Scientist: The target is a PhzA/B-like protein from Streptomyces, possibly just one domain of it. The site we are looking at spans helices, strands and loops, and our binder is an antibody Fv.

Target sequence: MTKTVDDNAPFGANSPFFRIIKEGLDGLVDGEDYYDLLTENVVFEYVITVPGYPRRVEGRQGIIDLYSDYGDYIKLHSADNLRVHRDPDTSTVVLEYEVHGTSAVTGRPYDNHFVSVVAIKDRKVTHWRDYLDPIAVFDAQGWPQGGRS

Starting antibody: VH: EVQLQESGPSLVKPSQTLSLTCSVTGDSVAKGAWSWIRKFPGNKLEYMGYIFIGGILNYHPSLKSRISITRDTSKNQHYLQLSSVTTEDTATYYCANLLKGYWGEGTLVTVSA VL: DIVLTQSPATLSVTPGDSVSLSCRASQSVEFLLHWYQQKSHESPRLLIKYTSELVSGIPSRFSGSGSGTDFTLSINSVETEDFGMYFCQQGKTPNKTFGGGTKLEIK

The predicted pose of the binder on its target:
Amino acid sequence: MTKTVDDNAPFGANSPFFRIIKEGLDGLVDGEDYYDLLTENVVFEYVITVPGYPRRVEGRQGIIDLYSDYGDYIKLHSADNLRVHRDPDTSTVVLEYEVHGTSAVTGRPYDNHFVSVVAIKDRKVTHWRDYLDPIAVFDAQGWPQGGRS
Amino acid sequence: EVQLQESGPSLVKPSQTLSLTCSVTGDSVAKGAWSWIRKFPGNKLEYMGYIFIGGILNYHPSLKSRISITRDTSKNQHYLQLSSVTTEDTATYYCANLLKGYWGEGTLVTVSA
Amino acid sequence: DIVLTQSPATLSVTPGDSVSLSCRASQSVEFLLHWYQQKSHESPRLLIKYTSELVSGIPSRFSGSGSGTDFTLSINSVETEDFGMYFCQQGKTPNKTFGGGTKLEIK
């Protein structure tokens, strides 16, 4: 299995994000980093998100491109409080988890809570739907233009 | 390789608006934090502000009433406007992405009657 | 604003000497302190980020240390290409600030 990114890159094999996702999807998927868990034609959606992020990204390469600069925005230190919800009759898994880091842009703490709805087929992720807390992003990175004065 | 290039007038009269363009190749202005910094005579560097993902802005408080930073993602450019300039605004202006270490070549802007 | 005070203002050395440049912050910037080099007629060049992380492509003779309010850029065995201005920059607040600079010049 060929690695998509360096082990120490964001979402690489040693990242706190990959570690918690691998734990949450244990026994269901194969891959050596986050991107390697995904099918080539995966669909990624931001269901609750912030301005500037796309609503939908098609394809693994599109997701790699979207997150290529993640470490330039946020330095993740840890992820925790994982809760896993599986339907025994479907291949959908719902993950609740927290991520903790520092904004590389502002120096402020970043603490977010995610819900990821993950569809799996043939040991790979085919669809990834993220719900994030936009307030956590705004508090860490700053409020949108014309936001709060 | 990523390149940043400032363009705009080199001479501006007091009370006018200074307008500069930063053209970016090799990376996207839609992502990251894109800053303007100026260097005064005497090697004093001053951060002016940035524009970030989703239109998130930060302006230095001393400039907040006079500064505007915007972008055009289709042209892959971002822009500085500084209104009501005085001779104290004479400086070399740089566009930059501080976190990635990208800097333009700088453009000297002189404010003179 | 967080004031960064760099010392000395000028440091005259012979190639081969090892030197340390100081940056002191008016309040804690934790680990969010970066170092730039600017040679005559060039744009600033990022050397060290987050106190001690050497930027890819920067020679290993450069190193950074410190925390909180006191930071040091060290150059082990200065080479002729190292002469120029050095600035620290804090990333702890959205309103970034730069130090006044240290000029490294040939003795």

Colleague: All the structures and binding effects here come from computation, and none is measured. Numbering runs sequentially along each chain rather than following an antibody scheme. Each design is compared with the incumbent, the best one so far.

Scientist: What happens with heavy-chain I56L and L57F plus light-chain F31L and K92D?

Colleague: Computed binding goes down sharply. In CDR-H2, I56 originally rests against target Q141 and G142, and L57 against Q145. Light-chain F31 in CDR-L1 covers target K75 and T102, while K92 in CDR-L3 only grazes T106 and G107. The variant cannot be placed reliably, and no single change can be blamed.

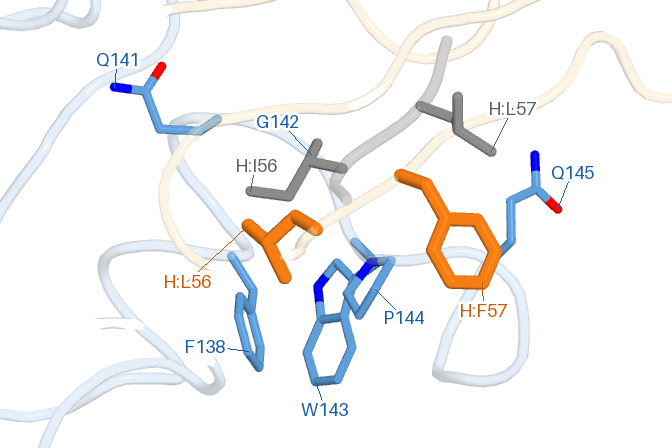
Heavy-chain I56L and L57F near target Q141, G142 and Q145, with old side chains gray, new ones orange and target residues blue. Only one of the repeated predictions is pictured each time, with dashes for its possible hydrogen bonds; the text goes by what most predictions agree on, which may be fewer bonds.

Scientist: And heavy-chain F52R with I56L?

Colleague: That comes out far behind in the prediction, with no dependable binding geometry. F52 in CDR-H2 lies against target Y73, V105 and Q141. Arginine probably suits this largely nonpolar patch poorly, though I56L appears in both losing designs.

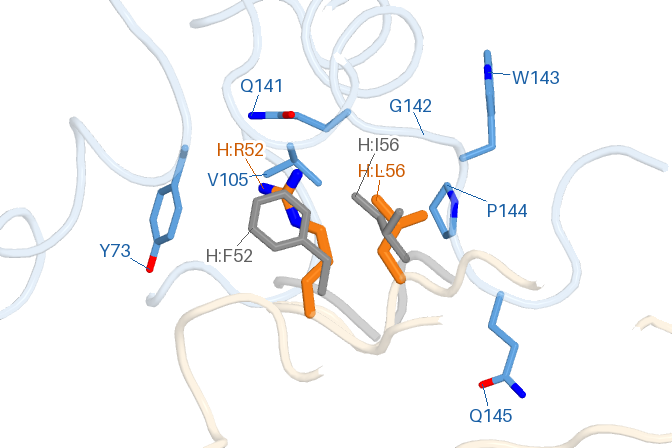
Heavy-chain I56L and F52R, overlaid on the earlier pose, near target Y73, V105 and Q141.

Scientist: What about heavy-chain K31R and I56V?

Colleague: Computed binding stays about level. Arginine in CDR-H1 keeps the lysine's salt bridge to target D69 and adds hydrogen bonds to the G52 and L66 backbone. V56 meets target W143 instead of Q141 and G142, and heavy-chain L57 leaves Q145. Gains and losses may cancel, and neither change is kept.

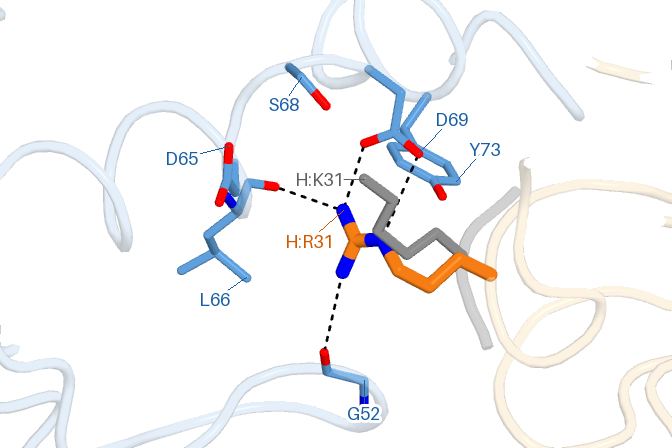
Heavy-chain K31R near target G52, L66 and D69.

Scientist: How do heavy-chain Y50E, I56P and L57I fare with light-chain P94D?

Colleague: The set is computed to be strongly unfavorable, and its placement is uncertain. Heavy-chain Y50 in CDR-H2 normally touches target V105, and light-chain P94 in CDR-L3 touches T106. Carboxylates there may be costly to bury, while proline could distort CDR-H2.

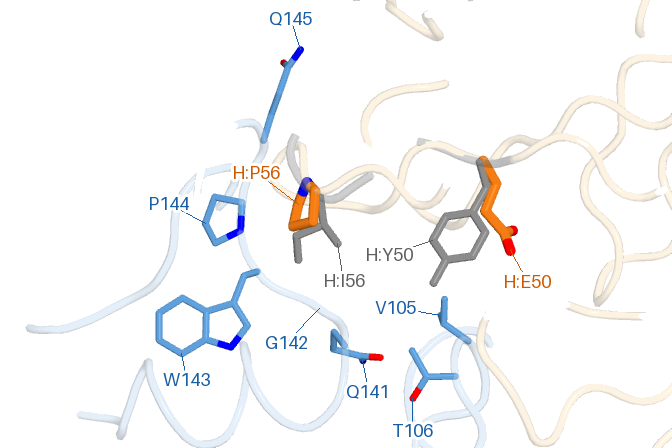
Heavy-chain I56P and Y50E, overlaid on the earlier pose, near target V105, T106 and Q141.

Scientist: What does light-chain T51I do alone?

Colleague: Computed binding goes up, making this the incumbent. Neither residue at this CDR-L2 position has a lasting contact with the target. Light-chain K92 gains a hydrogen bond to the target G107 backbone, while heavy-chain I56, L57 and K100 lose some packing. The effect may be indirect, since the contacts don't clearly explain it.

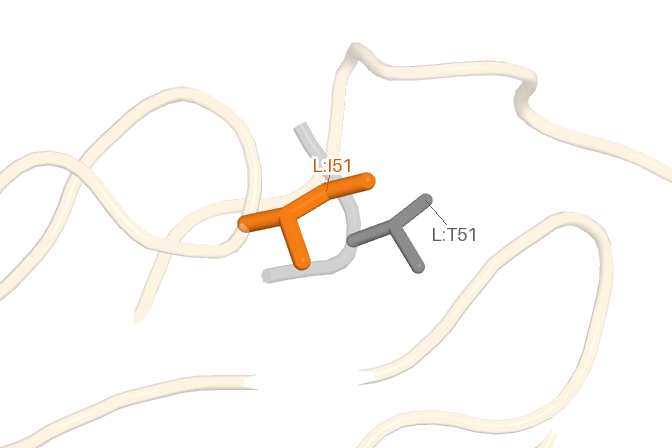
Light-chain T51I, with no target residue close enough to draw.

Scientist: Next, heavy-chain F52S, G54S and I56N with light-chain F31S?

Colleague: They come out far behind in the prediction, with no trustworthy pose. Serines replace the heavy-chain ring against target Y73, V105 and Q141 and the light-chain ring against K75, H77 and T102. Losing that much nonpolar surface is a plausible cause, though the CDR-H2 changes beside target P51 and G142 could contribute.

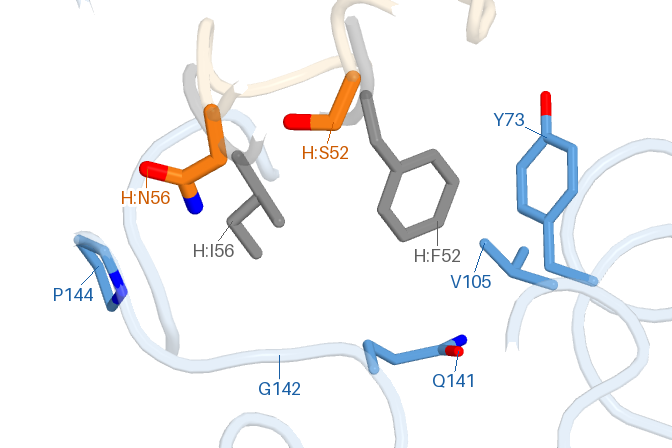
Heavy-chain I56N and F52S, overlaid on the earlier pose, near target Y73, V105 and G142.

Scientist: And light-chain P94Y?

Colleague: Computed binding goes down steeply. Tyrosine still touches target T106, but heavy-chain G32 and I53 lose their contacts with target Y73. Proline's rigidity may help shape CDR-L3, or tyrosine may be too bulky here.

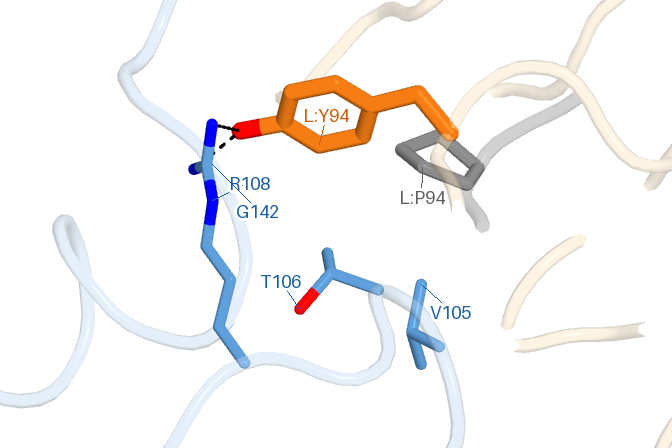
Light-chain P94Y near target V105, T106 and R108.

Scientist: What about heavy-chain L99F, in CDR-H3?

Colleague: It comes out roughly even in the prediction and is not kept. Leucine touches target A104, and the larger ring spreads across Y73, A104 and V105. Heavy-chain A33 and N97 gain hydrogen bonds to Y73 as G32 and I53 let go of it, which looks like an even trade.

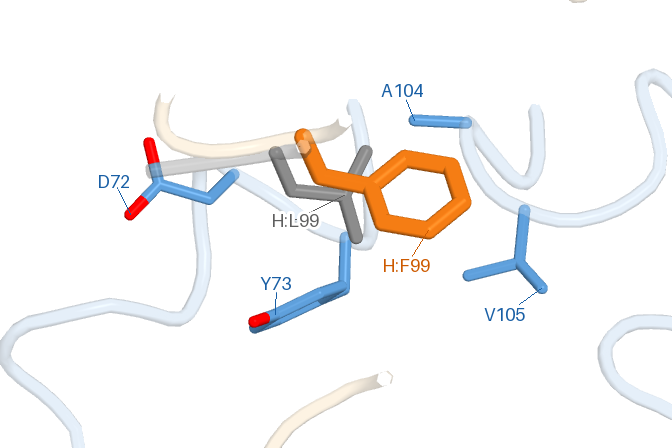
Heavy-chain L99F near target Y73, A104 and V105.

Scientist: Take heavy-chain K31L and L99I with light-chain L32W and Y50N.

Colleague: That combination is computed to be unfavorable. Heavy-chain L31 gives up the salt bridge with target D69 to lean on Y53 and L66, and I99 meets D72, Y73 and V105. Light-chain W32 in CDR-L1 extends from target G107 to T102 and A104, but N50 in CDR-L2 loses K75. The added packing apparently fails to repay the lost contacts.

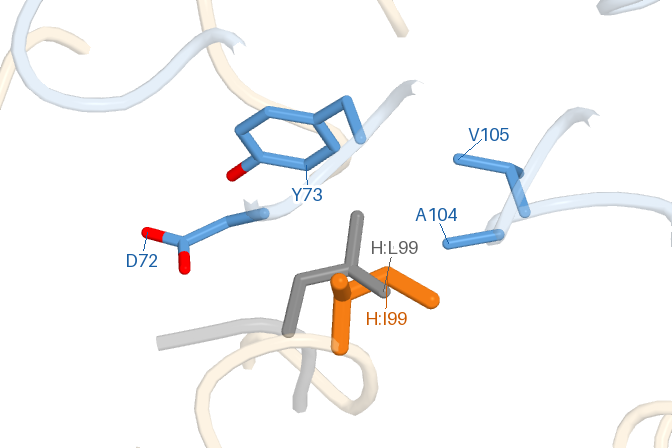
Heavy-chain L99I near target D72, Y73 and V105.

Scientist: And light-chain Y50E alone?

Colleague: Computed binding goes down a long way. Tyrosine lies against target K75, whereas glutamate forms a salt bridge with it. Light-chain F31 also loses target H77, and heavy-chain I53 loses Y73. An exposed ion pair competes with water, so it may be worth less than a ring against lysine's hydrocarbon stem.

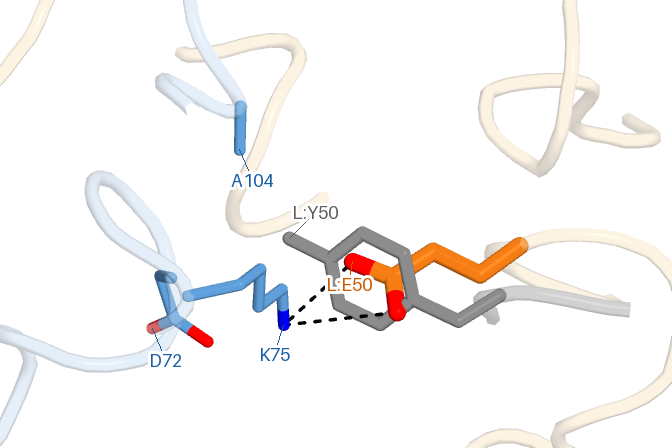
Light-chain Y50E near target D72, K75 and A104.

Scientist: How about heavy-chain D27E and F52P?

Colleague: The pair comes out behind in the prediction. E27 in CDR-H1 no longer holds a like charge close to target D69, but P52 loses the ring's contacts with Y73, V105 and Q141. The antibody shifts, and heavy-chain K100 in CDR-H3 loses its salt bridge to D69. Any relief from repulsion seems outweighed.

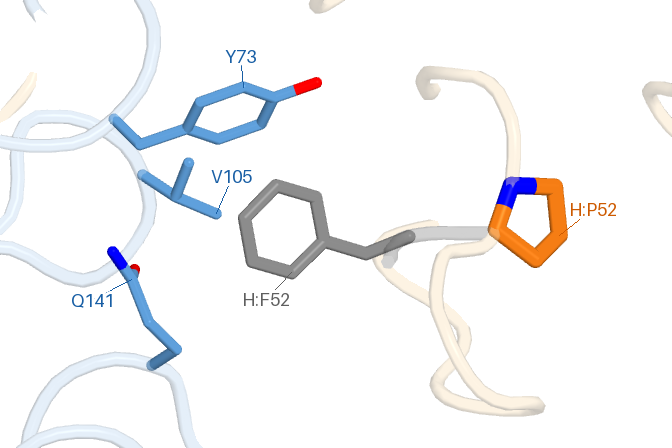
Heavy-chain F52P near target Y73, V105 and Q141.

Scientist: What happens with heavy-chain G32N and I53L?

Colleague: These are computed to be favorable, and both join the incumbent. In CDR-H1, glycine's backbone hydrogen bond to target Y73 gives way to one from asparagine to D72. In CDR-H2, leucine keeps target G52 and Y73 and adds Y53. An amide suits the acid and leucine suits the aromatic surface, so either could account for the gain.

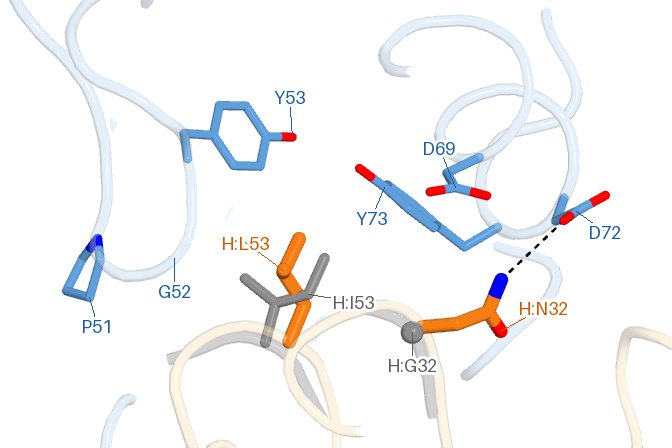
Heavy-chain I53L and G32N near target Y53, D72 and Y73.

Scientist: Now heavy-chain A33M, I56Q and L99F with light-chain S52D?

Colleague: Computed binding goes up, and the whole set is carried forward. M33 in CDR-H1 reaches target V105, which alanine was not reliably touching. Q56 trades Q141 and G142 for W143, and F99 adds D72 and V105 to leucine's Y73 and A104. Light-chain position 52, in CDR-L2, remains out of contact. Fuller burial of V105 may help, but L99F alone was neutral earlier, and the credit cannot be divided.

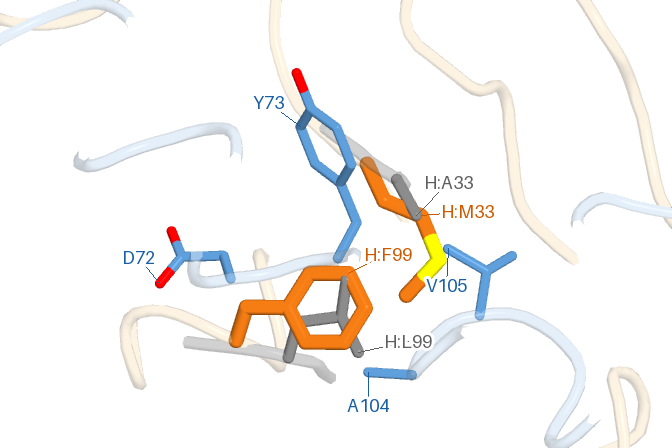
Heavy-chain L99F and A33M near target Y73, A104 and V105.

Scientist: What about heavy-chain F99E with light-chain F31R?

Colleague: That is computed to be very unfavorable, and no convincing complex emerges. Both changes swap a contacting ring for a charge. Glutamate would sit near target D72 and arginine near K75, so repulsion may compound the lost packing.

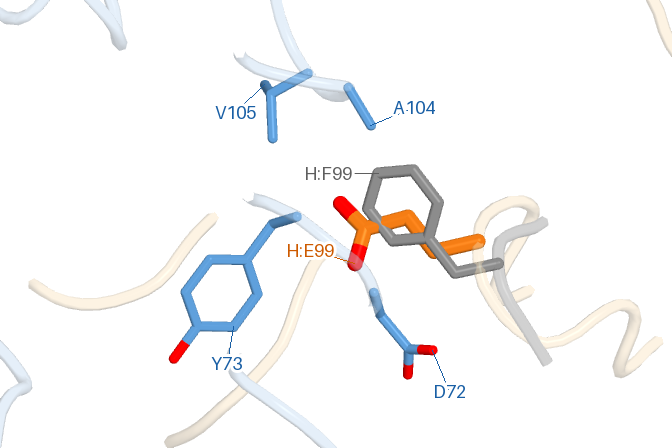
Heavy-chain F99E, overlaid on the earlier pose, near target D72, Y73 and V105.

Scientist: And heavy-chain F52Y?

Colleague: It comes out far behind in the prediction. Tyrosine keeps the contacts with target Y73, V105, Q141 and W143 and even hydrogen-bonds to Q141. However, heavy-chain N32 loses its bond to target D72 while gaining one to Y73, and light-chain K96 loses the A104 backbone. Fitting the hydroxyl may disturb the interface, though the contacts hardly explain so large a drop.

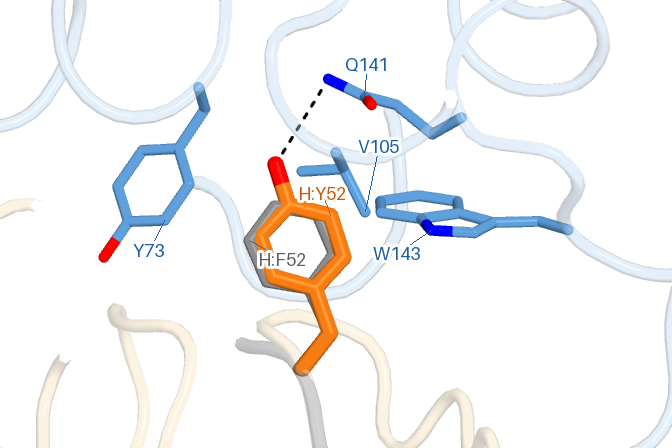
Heavy-chain F52Y near target Y73, V105, Q141 and W143.

Scientist: How do heavy-chain Y50I and F52S do?

Colleague: Computed binding goes down heavily, and the pose is unresolved. Both original rings touch target V105, so smaller side chains probably leave it poorly covered, with serine also unable to span Y73 and W143.

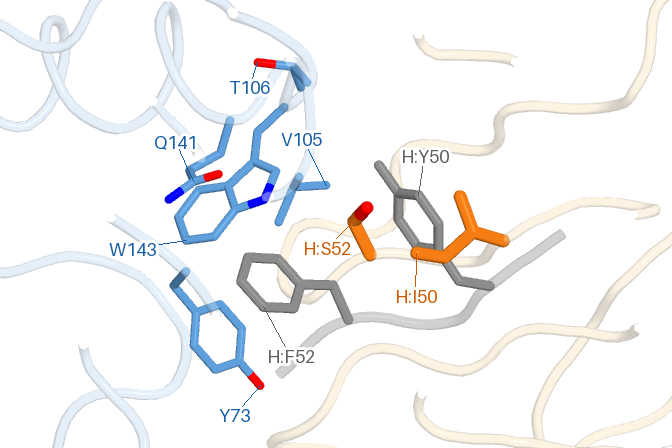
Heavy-chain F52S and Y50I near target Y73, V105 and W143.

Scientist: And heavy-chain G54S?

Colleague: Computed binding is essentially unchanged, so the incumbent stays. Glycine only brushes target P51 and G52, while serine rests against P51 and W143. There seems to be room for a small side chain, but little reward.

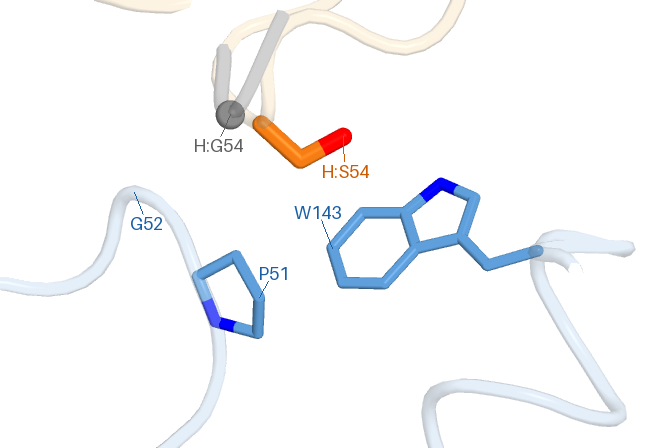
Heavy-chain G54S near target P51, G52 and W143.

Scientist: Which design is best overall?

Colleague: The one with heavy-chain G32N, A33M, I53L, I56Q and L99F and light-chain T51I and S52D. It comes out far ahead of the start in the prediction, with a confidently modelled interface.

Its sequence: VH: EVQLQESGPSLVKPSQTLSLTCSVTGDSVAKNMWSWIRKFPGNKLEYMGYIFLGGQLNYHPSLKSRISITRDTSKNQHYLQLSSVTTEDTATYYCANLFKGYWGEGTLVTVSA VL: DIVLTQSPATLSVTPGDSVSLSCRASQSVEFLLHWYQQKSHESPRLLIKYIDELVSGIPSRFSGSGSGTDFTLSINSVETEDFGMYFCQQGKTPNKTFGGGTKLEIK

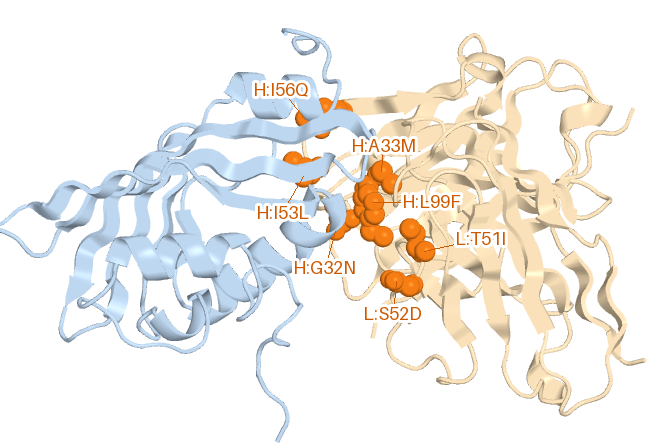
The final complex, with the target pale blue, the binder pale orange and side chains that differ from the start as orange spheres.

Scientist: So what does this target want from a binder?

Colleague: The predictions favor nonpolar cover over target Y73, A104, V105 and W143, centered on heavy-chain F52 with M33, Y50, L53 and F99 around it. Every design replacing F52 loses ground, even with tyrosine. Target D69 and D72 are matched by positive charges and hydrogen-bond donors, namely heavy-chain K31, K100 and N32.

On the light chain, they favor aromatic F31 and Y50 against target K75, proline at 94 beside T106, and isoleucine at 51 outside the contact surface. Light-chain K92 and K96 supply hydrogen bonds to the target backbone at G107, A104 and V105. Heavy-chain 54 and 56 allow some variation.

They argue against replacing the contacting rings with small or charged residues, and against putting tyrosine at light-chain 94. An extra hydrogen bond or salt bridge is no reason to accept a change that unsettles the surrounding contacts.